# Designing an antibody Fv against a Bacteroidota carrier domain

The target is a carrier domain-containing protein from Bacteroidota, and the sequence shown may be just one domain of it.

Target: MEEQKVIELIAEALEVGIETIASETLLDDLEEYDSMGKLSIIVILDEEYDKSLSGEEMASFKTVSDIISFALK

Starting Fv: VH: QVQLVQSGAEMKKPGSSVKVSCKASGGKLDLRIIDWVRQAPGQGLEWMGGILVFFDEAKYAEKFQGRLTITADRATNTAYMELSSLRFEDTAIYYCARKKMVTISSSFYAYWGQGTLVTVSS VL: DIVMTQSPLSLPVTPGEPASISCRSNQSLLNKQRRTQLNWYLQRPGQSPQVLIYFVSNRYPGVPDRFSGSGSGTDFTLKISRVEAEDVGVYYCMQNLQGTATFGPGTKVDIK

Co-folded model of the target and the binder:
């Protein structure tokens, strides 16, 4: 439930179909995960989950699951 | 409450440069996307360029390419524009504006600085 | 290049009466996700611009409900149901499709 909500927010922010992403999806496989895409994820984590993301933390993300874990921790 | 506070008015000679600052204050507002927009006396609004502050990636309107530089300093939460080779027609009020992102491709200017008058005269 | 026009360029109004401002673009402002990138700003005398309406019809928080936006594709309208003295200023439509911004020439609203 909570994980699926994060996935839905990511899909909406990146403007991709929900069917194209899952928790195991590699972020580097998403063309939309460029500077603008990364900024949209920063906005979600800040505004929806009250989590501030550092550059080191952003660089450590490999999969969608990494974003989910950060949002829900 | 969030504010964008710009540096003060400038009097410049033709051929010189001007640097205008835009600092976010009054809250925990990170500069995310800062655009610069100017307004010549009696004229409308003209977009000049902007910067993705987190990534230090700037974009410029073709008209200003080559003489406009936009930078930012995340440590001080401040963005800058520098316009070189000033001409009389560069006399304008220069505004910074912060985009509110709704999605990767959807945004609008939610916050505006108070404006900085730059007068170019001999 | 996207060109934005507005009509009228000058709009004298009587307080308490409705006002309507038209904005037109030379090409569609729909992005690939079918969201229209058209916004309205008000610049009161001596002030910075402020957002009124974003994405055609959404009022920004704090904007009175007498302001409404509508339209689609290339044709857009801002309406003020009952003009008040504080509504004096210049109204700009703006597009930012693909991350670059173009403003309309502005509509100056004045009390007649």
């Amino acid at each position: 439930m909570e994980e699926q909500k994060v996935i839905e927010l990511i899909a909406e922010a990146l403007e991709v179909g929900i069917e194209t992403i899952a928790s195991e999806t590699l972020l580097d496989d998403l063309e939309e995960y460029d500077s603008m895409g990364k900024l949209s994820i920063i906005v979600i984590l800040d505004e929806e989950y009250d989590k501030s993301l550092s550059g080191e933390e952003m660089a450590s993300f490999k999969t969608v699951s990494d974003i989910i874990s950060f949002a829900l921790k | 409450q969030v504010q964008l506070v710009q540096s003060g008015a400038e009097m410049k000679k033709p051929g010189s440069s001007v640097k205008v600052s835009c600092k976010a204050s009054g809250g925990k507002l990170d500069l995310r996307i800062i655009d610069w927009v100017r307004q010549a006396p009696g004229q409308g609004l003209e977009w000049m360029g902007g910067i993705l502050v987190f990534f230090d990636e700037a974009k410029y309107a073709e008209k200003f390419q080559g003489r406009l530089t936009i930078t930012a300093d995340r440590a001080t939460n401040t963005a800058y524009m520098e316009l070189s080779s000033l001409r009389f027609e560069d006399t304008a009020i220069y505004y910074c504006a912060r985009k509110k992102m709704v999605t990767i491709s959807s945004s609008f200017y939610a916050y505006w600085g108070q404006g900085t008058l730059v007068t170019v005269s001999s | 290049d996207i060109v934005m026009t507005q009509s009228p360029l000058s709009l004298p109004v009587t307080p308490g009466e409705p006002a309507s401002i038209s904005c037109r673009s030379n090409q569609s402002l729909l992005n690939k996700q079918r969201r229209t990138q058209l916004n309205w700003y008000l610049q009161r005398p001596g002030q910075s611009p402020q957002v009124l309406i974003y994405f055609v019809s959404n009022r920004y928080p704090g904007v009175p409900d007498r302001f409404s936006g509508s339209g689609s594709g290339t044709d857009f309208t801002l309406k003020i149901s009952r003009v008040e003295a504080e509504d004096v200023g210049v109204y700009y439509c703006m597009q930012n499709l693909q991350g670059t911004a173009t403003f309309g020439p502005g509509t100056k609203v004045d009390i007649k």

The site is mostly helical, with a hydrophobic patch (Met36, Leu39, Ile42, Val43) bordered by acidic residues such as Glu15 and Glu47. Binder residues are marked heavy or light, and unmarked residues are the target's. Numbering runs sequentially along each chain.

All structures are modelled, and every binding outcome is a prediction drawn from them rather than a measurement. Each round is compared with the parent sequence, the best design up to that point.

## Round 1

Heavy Leu52Ile/Ile104Val alters a CDR-H2 leucine resting on Ser35 and Met36, and a CDR-H3 isoleucine against Leu14, Glu15, Met36 and Gly37. Given these swaps, predicted binding rises, and both are kept. Heavy Ile52 retains only Met36, while heavy Val104 gives up Gly37 but preserves a backbone hydrogen bond to Ala13. These sparser contacts do not explain the gain.

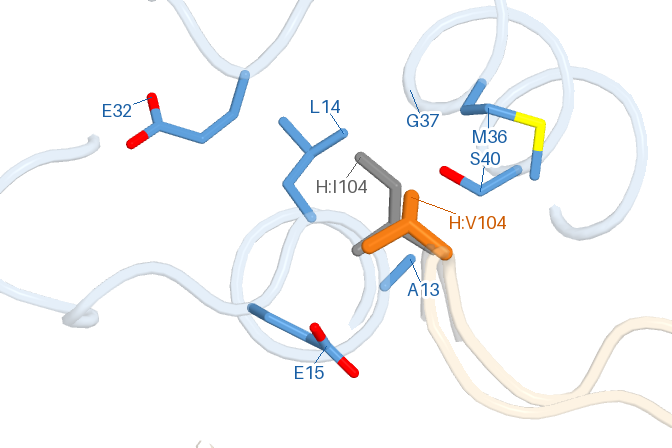
Heavy Ile104Val near Ala13, Leu14, Glu15 and Met36, with the old side chain gray, the new one orange and target residues blue. Dashes in these pictures mark polar contacts in a single prediction; the text follows the consensus of the predictions, so the two can differ.

## Round 2

Heavy Phe54Ser comes with light Gln33Phe. The heavy phenylalanine covers Ile42, Ser54, Gly55 and Met58, and the CDR-L1 glutamine lies against Glu15. Following these swaps, predicted binding is greatly reduced. No reliable pose emerges. Serine probably cannot replace the ring's nonpolar surface, though the light swap may also contribute.

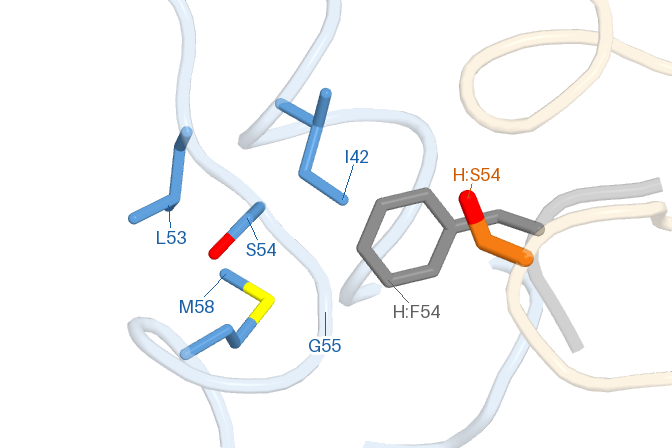
Heavy Phe54Ser beside Ile42, Ser54, Gly55 and Met58.

## Round 3

Heavy Leu31Ile/Ser105Thr changes a CDR-H1 leucine with no consistent contact and a CDR-H3 serine hydrogen-bonded to Glu15. The variant gains predicted affinity and becomes the parent sequence. Heavy Ile31 meets Ile42, Val43 and Asp46, and heavy Thr105 adds packing to the Glu15 bond. The added burial may outweigh losses that include heavy Arg32's salt bridge to Asp46 and heavy Val104's bond to Ala13.

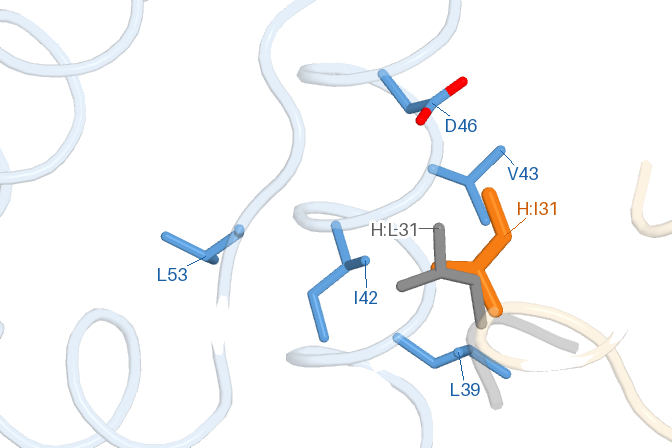
Heavy Leu31Ile beside Ile42, Val43 and Asp46.

## Round 4

Heavy Ile31Asn/Phe55Ser replaces the isoleucine on Ile42, Val43 and Asp46, and a CDR-H2 ring on Ser35, Lys38 and Ile42. With this pair, modelled binding weakens sharply. Heavy Asn31 keeps Ile42 and bonds to the Leu53 backbone, but heavy Ser55 only grazes Ser35. Small polar groups likely leave the hydrophobic patch poorly covered.

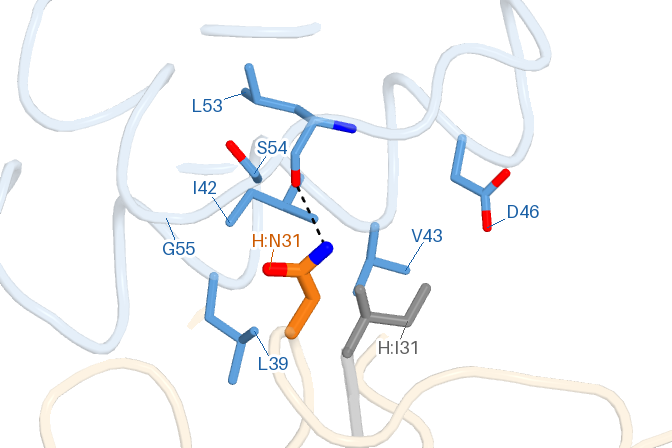
Heavy Ile31Asn near Ile42, Val43, Asp46 and Leu53.

## Round 5

In heavy Phe54Trp/Thr103Ile, the outgoing ring touches Ile42 and Gly55, and the CDR-H3 threonine hydrogen-bonds to Glu15. Predicted binding drops steeply. Heavy Trp54 keeps only Ile42, while heavy Ile103 touches Glu12, Ala13, Glu15 and Ser40 without that bond. Heavy Met101 also loses Met36, so the added bulk may disturb neighbouring packing.

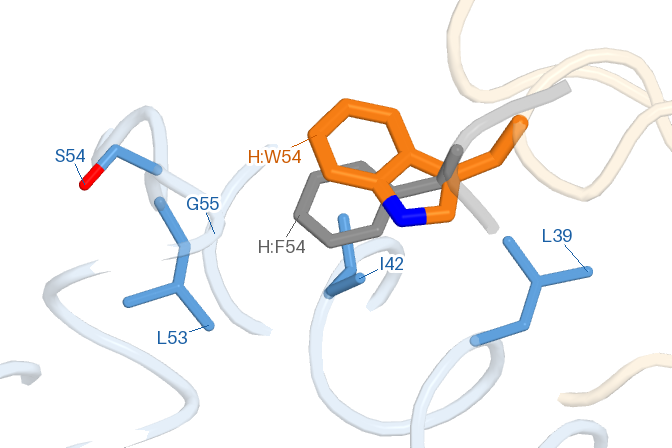
Heavy Phe54Trp beside Ile42 and Gly55.

## Round 6

Heavy Phe55Val/Val104Ile exchanges the ring on Ser35, Lys38 and Ile42 and the valine on Glu15 and Met36. Expected binding is much reduced, and the model finds no dependable pose. The starting design accommodates heavy Ile104, so the missing ring is the likelier cause.

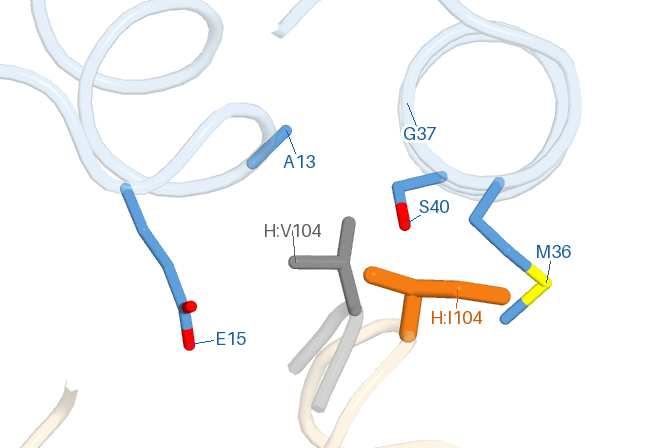
Heavy Val104Ile near Glu15 and Met36, with the variant laid onto the earlier design's pose.

## Round 7

Heavy Ile31His/Phe54Ile changes both the isoleucine on Ile42, Val43 and Asp46 and the ring on Ile42 and Gly55. The variant loses predicted affinity. Heavy His31 holds only Ile42, heavy Ile54 touches Ile42 and Ser54, and heavy Arg32 loses its salt bridge to Glu47. Both new shapes may fit this edge of the patch less well.

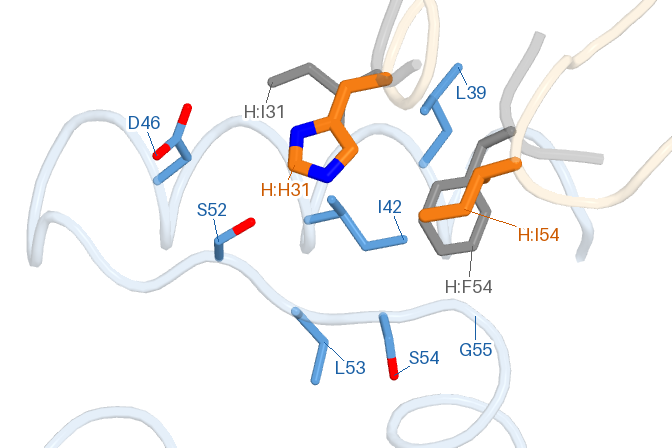
Heavy Phe54Ile and Ile31His around Ile42, Asp46, Ser54 and Gly55.

## Round 8

Heavy Phe55Leu/Met101Leu puts leucine in place of the ring on Ser35, Lys38 and Ile42 and of a CDR-H3 methionine on Met36 and Leu39. With these swaps, predicted binding weakens greatly. No trustworthy pose remains. Given rounds 4 and 6, heavy position 55 may need a broad aromatic face that leucine cannot supply.

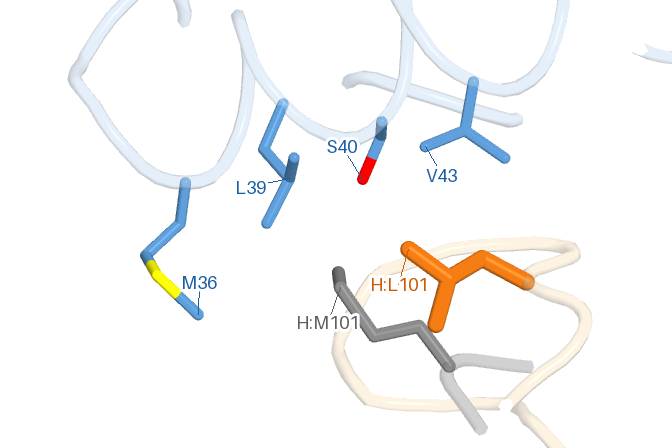
Heavy Met101Leu beside Met36, Leu39 and Ser40.

## Round 9

Heavy Ile52Tyr/Val104His replaces an isoleucine on Met36 and Leu39 and a valine on Glu15 and Met36. Computed binding drops a long way. Heavy Tyr52 touches Ser35 and Leu39, and heavy His104 makes only a backbone hydrogen bond to Ser40. Neither covers Met36, which plausibly accounts for the loss.

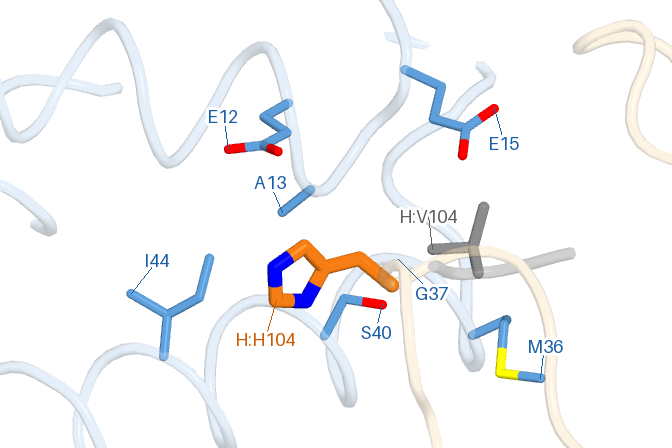
Heavy Val104His near Glu15, Met36 and Ser40.

## Round 10

Heavy Ile31Val, at the contact with Ile42, Val43 and Asp46, is paired with light Gln33His, next to Glu15. Following these swaps, predicted binding is strongly reduced. Light His33 gains a hydrogen bond to Glu15, but the shorter heavy Val31 reaches only Ile42. Lost packing may matter, though the contacts hardly explain so large a fall.

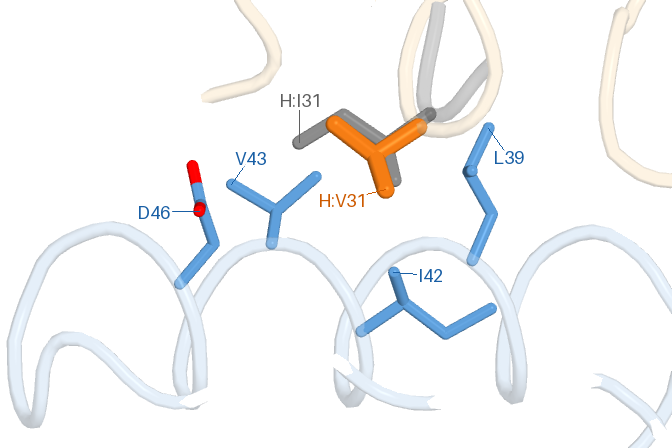
Heavy Ile31Val beside Ile42, Val43 and Asp46.

## Round 11

Heavy Phe55Asp and light Gln33His replace the ring on Ser35, Lys38 and Ile42 and the glutamine on Glu15. The variant loses much of its predicted affinity, and its placement is uncertain. Aspartate could in principle pair with Lys38, but nonpolar cover seems more important here. Light His33, shared with round 10, is also suspect.

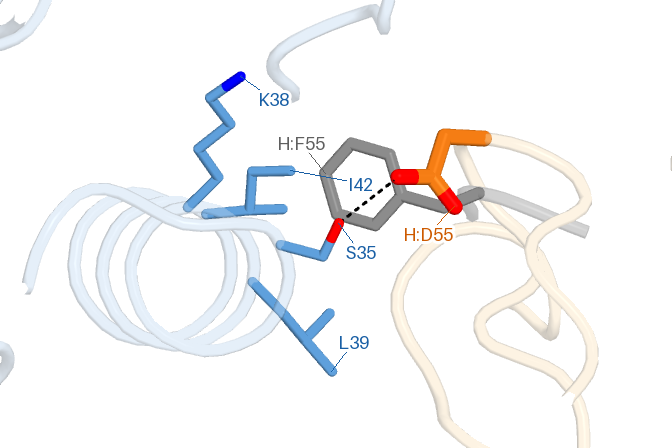
Heavy Phe55Asp near Ser35, Lys38, Leu39 and Ile42.

## Round 12

Heavy Val104Arg and light Gln33Leu change two residues that touch Glu15, the valine also touching Met36. With this pair, predicted binding improves, giving a new parent sequence.

Heavy Arg104 forms a salt bridge with Asp34, hydrogen-bonds to the Glu32 backbone, and lies along Leu14, Met36 and Gly37. Its own backbone bonds to Ala13 and Ser40. Light Leu33 stays on Glu15, which gains hydrogen bonds from heavy Ser106 and light Asn31. Arginine likely suits this spot because its long stem packs while its charged tip reaches an acid, though neither swap is tested alone.

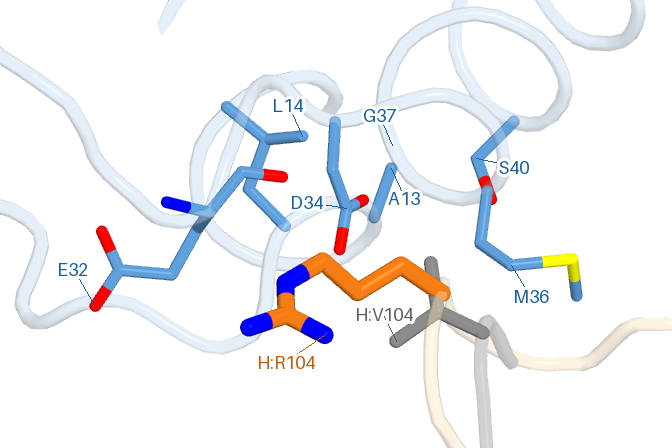
Heavy Val104Arg among Ala13, Leu14, Glu32, Asp34, Met36 and Ser40.

## Round 13

Light Leu33Ile/Arg35Tyr alters the leucine on Glu15 and a CDR-L1 arginine with no stable contact. Predicted binding stays about level, and the parent sequence stands. Light Ile33 still meets Glu15, light Tyr35 just brushes Glu12, and heavy Arg104 adds a salt bridge to Glu15. This edge appears tolerant of such changes.

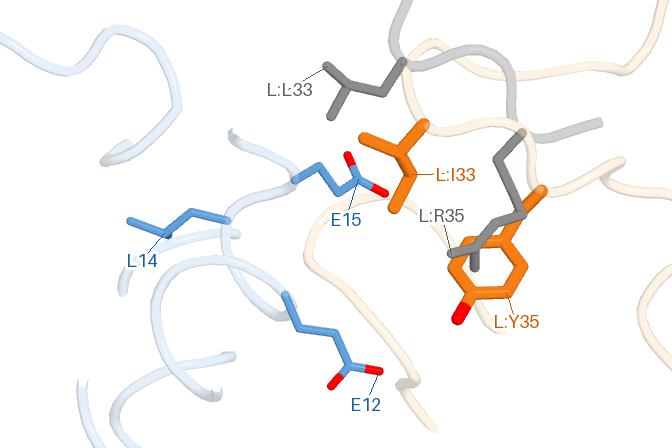
Light Leu33Ile and Arg35Tyr beside Glu12, Leu14 and Glu15.

## Round 14

Heavy Phe54Arg/Glu57Asp replaces a ring on Ile42, Leu53, Ser54 and Gly55, and a CDR-H2 glutamate hydrogen-bonded to Ser35. Following these swaps, modelled binding is reduced. Heavy Arg54 keeps Ile42 and bonds to the Leu53 backbone, but heavy Asp57 makes no lasting contact, probably being too short. Heavy Phe55 also loses Lys38.

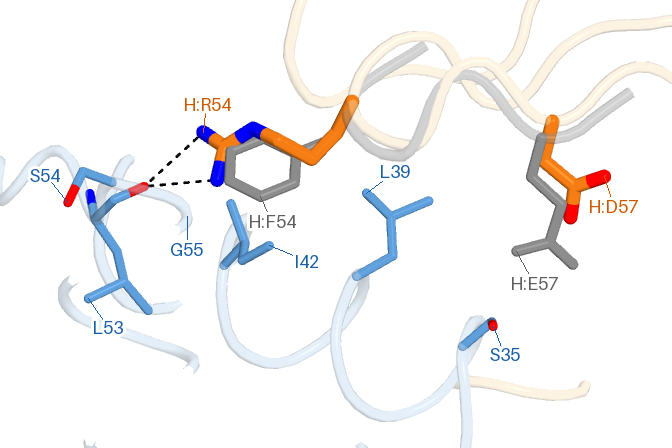
Heavy Phe54Arg and Glu57Asp near Ser35, Ile42, Leu53 and Gly55.

## Round 15

Heavy Ile33Phe/Arg104Tyr changes a CDR-H1 isoleucine on Met36 and Leu39, and the arginine reaching from Ala13 to Asp34. The variant suffers a large loss of predicted affinity. The pose shifts: heavy Phe33 lands on Val43 and Glu47, and heavy Tyr104 on Met36, Leu39 and Ser40. Heavy Arg32 trades Glu47 for Asp46 and Asp50, which apparently cannot offset the lost arginine network and heavy Ile31's departure from Ile42.

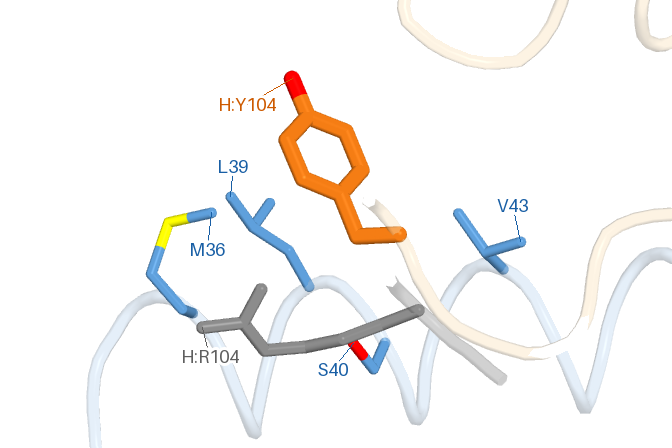
Heavy Arg104Tyr near Met36, Leu39 and Ser40, with the old binder laid onto the new pose.

## Round 16

Heavy Thr103Val and light Leu33Val change a threonine that touches Ala13 and bonds to Glu15, and the leucine on Glu15. With these swaps, predicted binding holds roughly steady, and neither is kept. Both valines meet Glu15, and heavy Val103 also reaches Glu12. Glu15 loses several hydrogen bonds but gains one from the heavy Thr105 backbone, suggesting that the threonine's hydroxyl is dispensable.

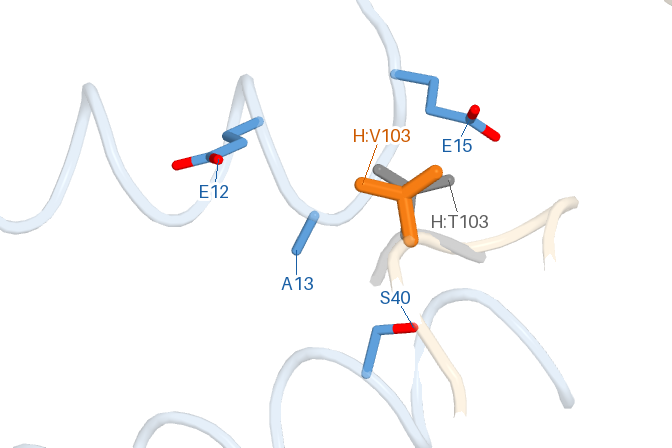
Heavy Thr103Val beside Glu12, Ala13 and Glu15.

## Round 17

Heavy Met101Leu, at the contact with Met36, Leu39 and Ser40, comes with light Thr36Ser, a CDR-L1 position lacking regular contact. Predicted binding rises, and both swaps are kept. Heavy Leu101 has the same partners, and light Ser36 still has none. Heavy Thr103 picks up Glu12 and heavy Arg104 adds packing on Asp34, so CDR-H3 may settle better. The result also points to heavy Phe55Leu as the problem in round 8, although the parent sequence differs.

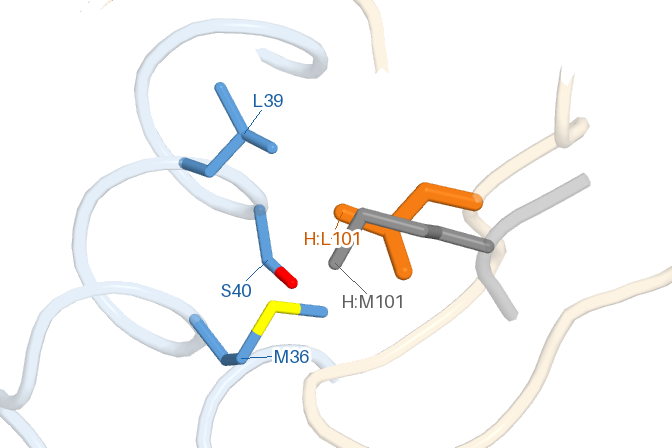
Heavy Met101Leu against Met36, Leu39 and Ser40.

## The best design

Round 17 gives the best design, predicted to bind far better than the start, with a confidently modelled interface. It carries heavy Leu31Ile/Leu52Ile/Met101Leu/Ile104Arg/Ser105Thr and light Gln33Leu/Thr36Ser.

Final Fv: VH: QVQLVQSGAEMKKPGSSVKVSCKASGGKLDIRIIDWVRQAPGQGLEWMGGIIVFFDEAKYAEKFQGRLTITADRATNTAYMELSSLRFEDTAIYYCARKKLVTRTSSFYAYWGQGTLVTVSS VL: DIVMTQSPLSLPVTPGEPASISCRSNQSLLNKLRRSQLNWYLQRPGQSPQVLIYFVSNRYPGVPDRFSGSGSGTDFTLKISRVEAEDVGVYYCMQNLQGTATFGPGTKVDIK

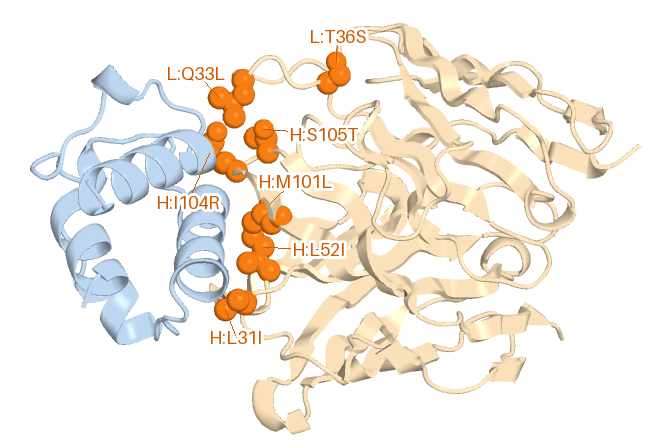
The final complex, with the target pale blue, the binder pale orange and side chains that differ from the start as orange spheres.

## What this target wants

The predictions favor aliphatic cover on the hydrophobic patch: heavy Ile31 on Ile42 and Val43, and heavy Ile33, Ile52 and Leu101 on Met36 and Leu39. They also favor phenylalanine at heavy 54 and 55, since every variant replacing either fares worse, albeit always alongside another swap.

Around the acidic border, they favor heavy Arg104 reaching Asp34, heavy Arg32 pairing with Glu47, and hydrogen bonds to Glu15 from heavy Thr105 and light Asn31. Heavy Glu57 supplies the length to reach Ser35. Heavy 103 appears to accept threonine or valine, and light 33 leucine, isoleucine or valine.

The models argue against rings at heavy 33, 52 and 104 or light 33, and against shorter or polar residues at heavy 31. In these predictions, a new hydrogen bond does not make up for uncovering the hydrophobic patch.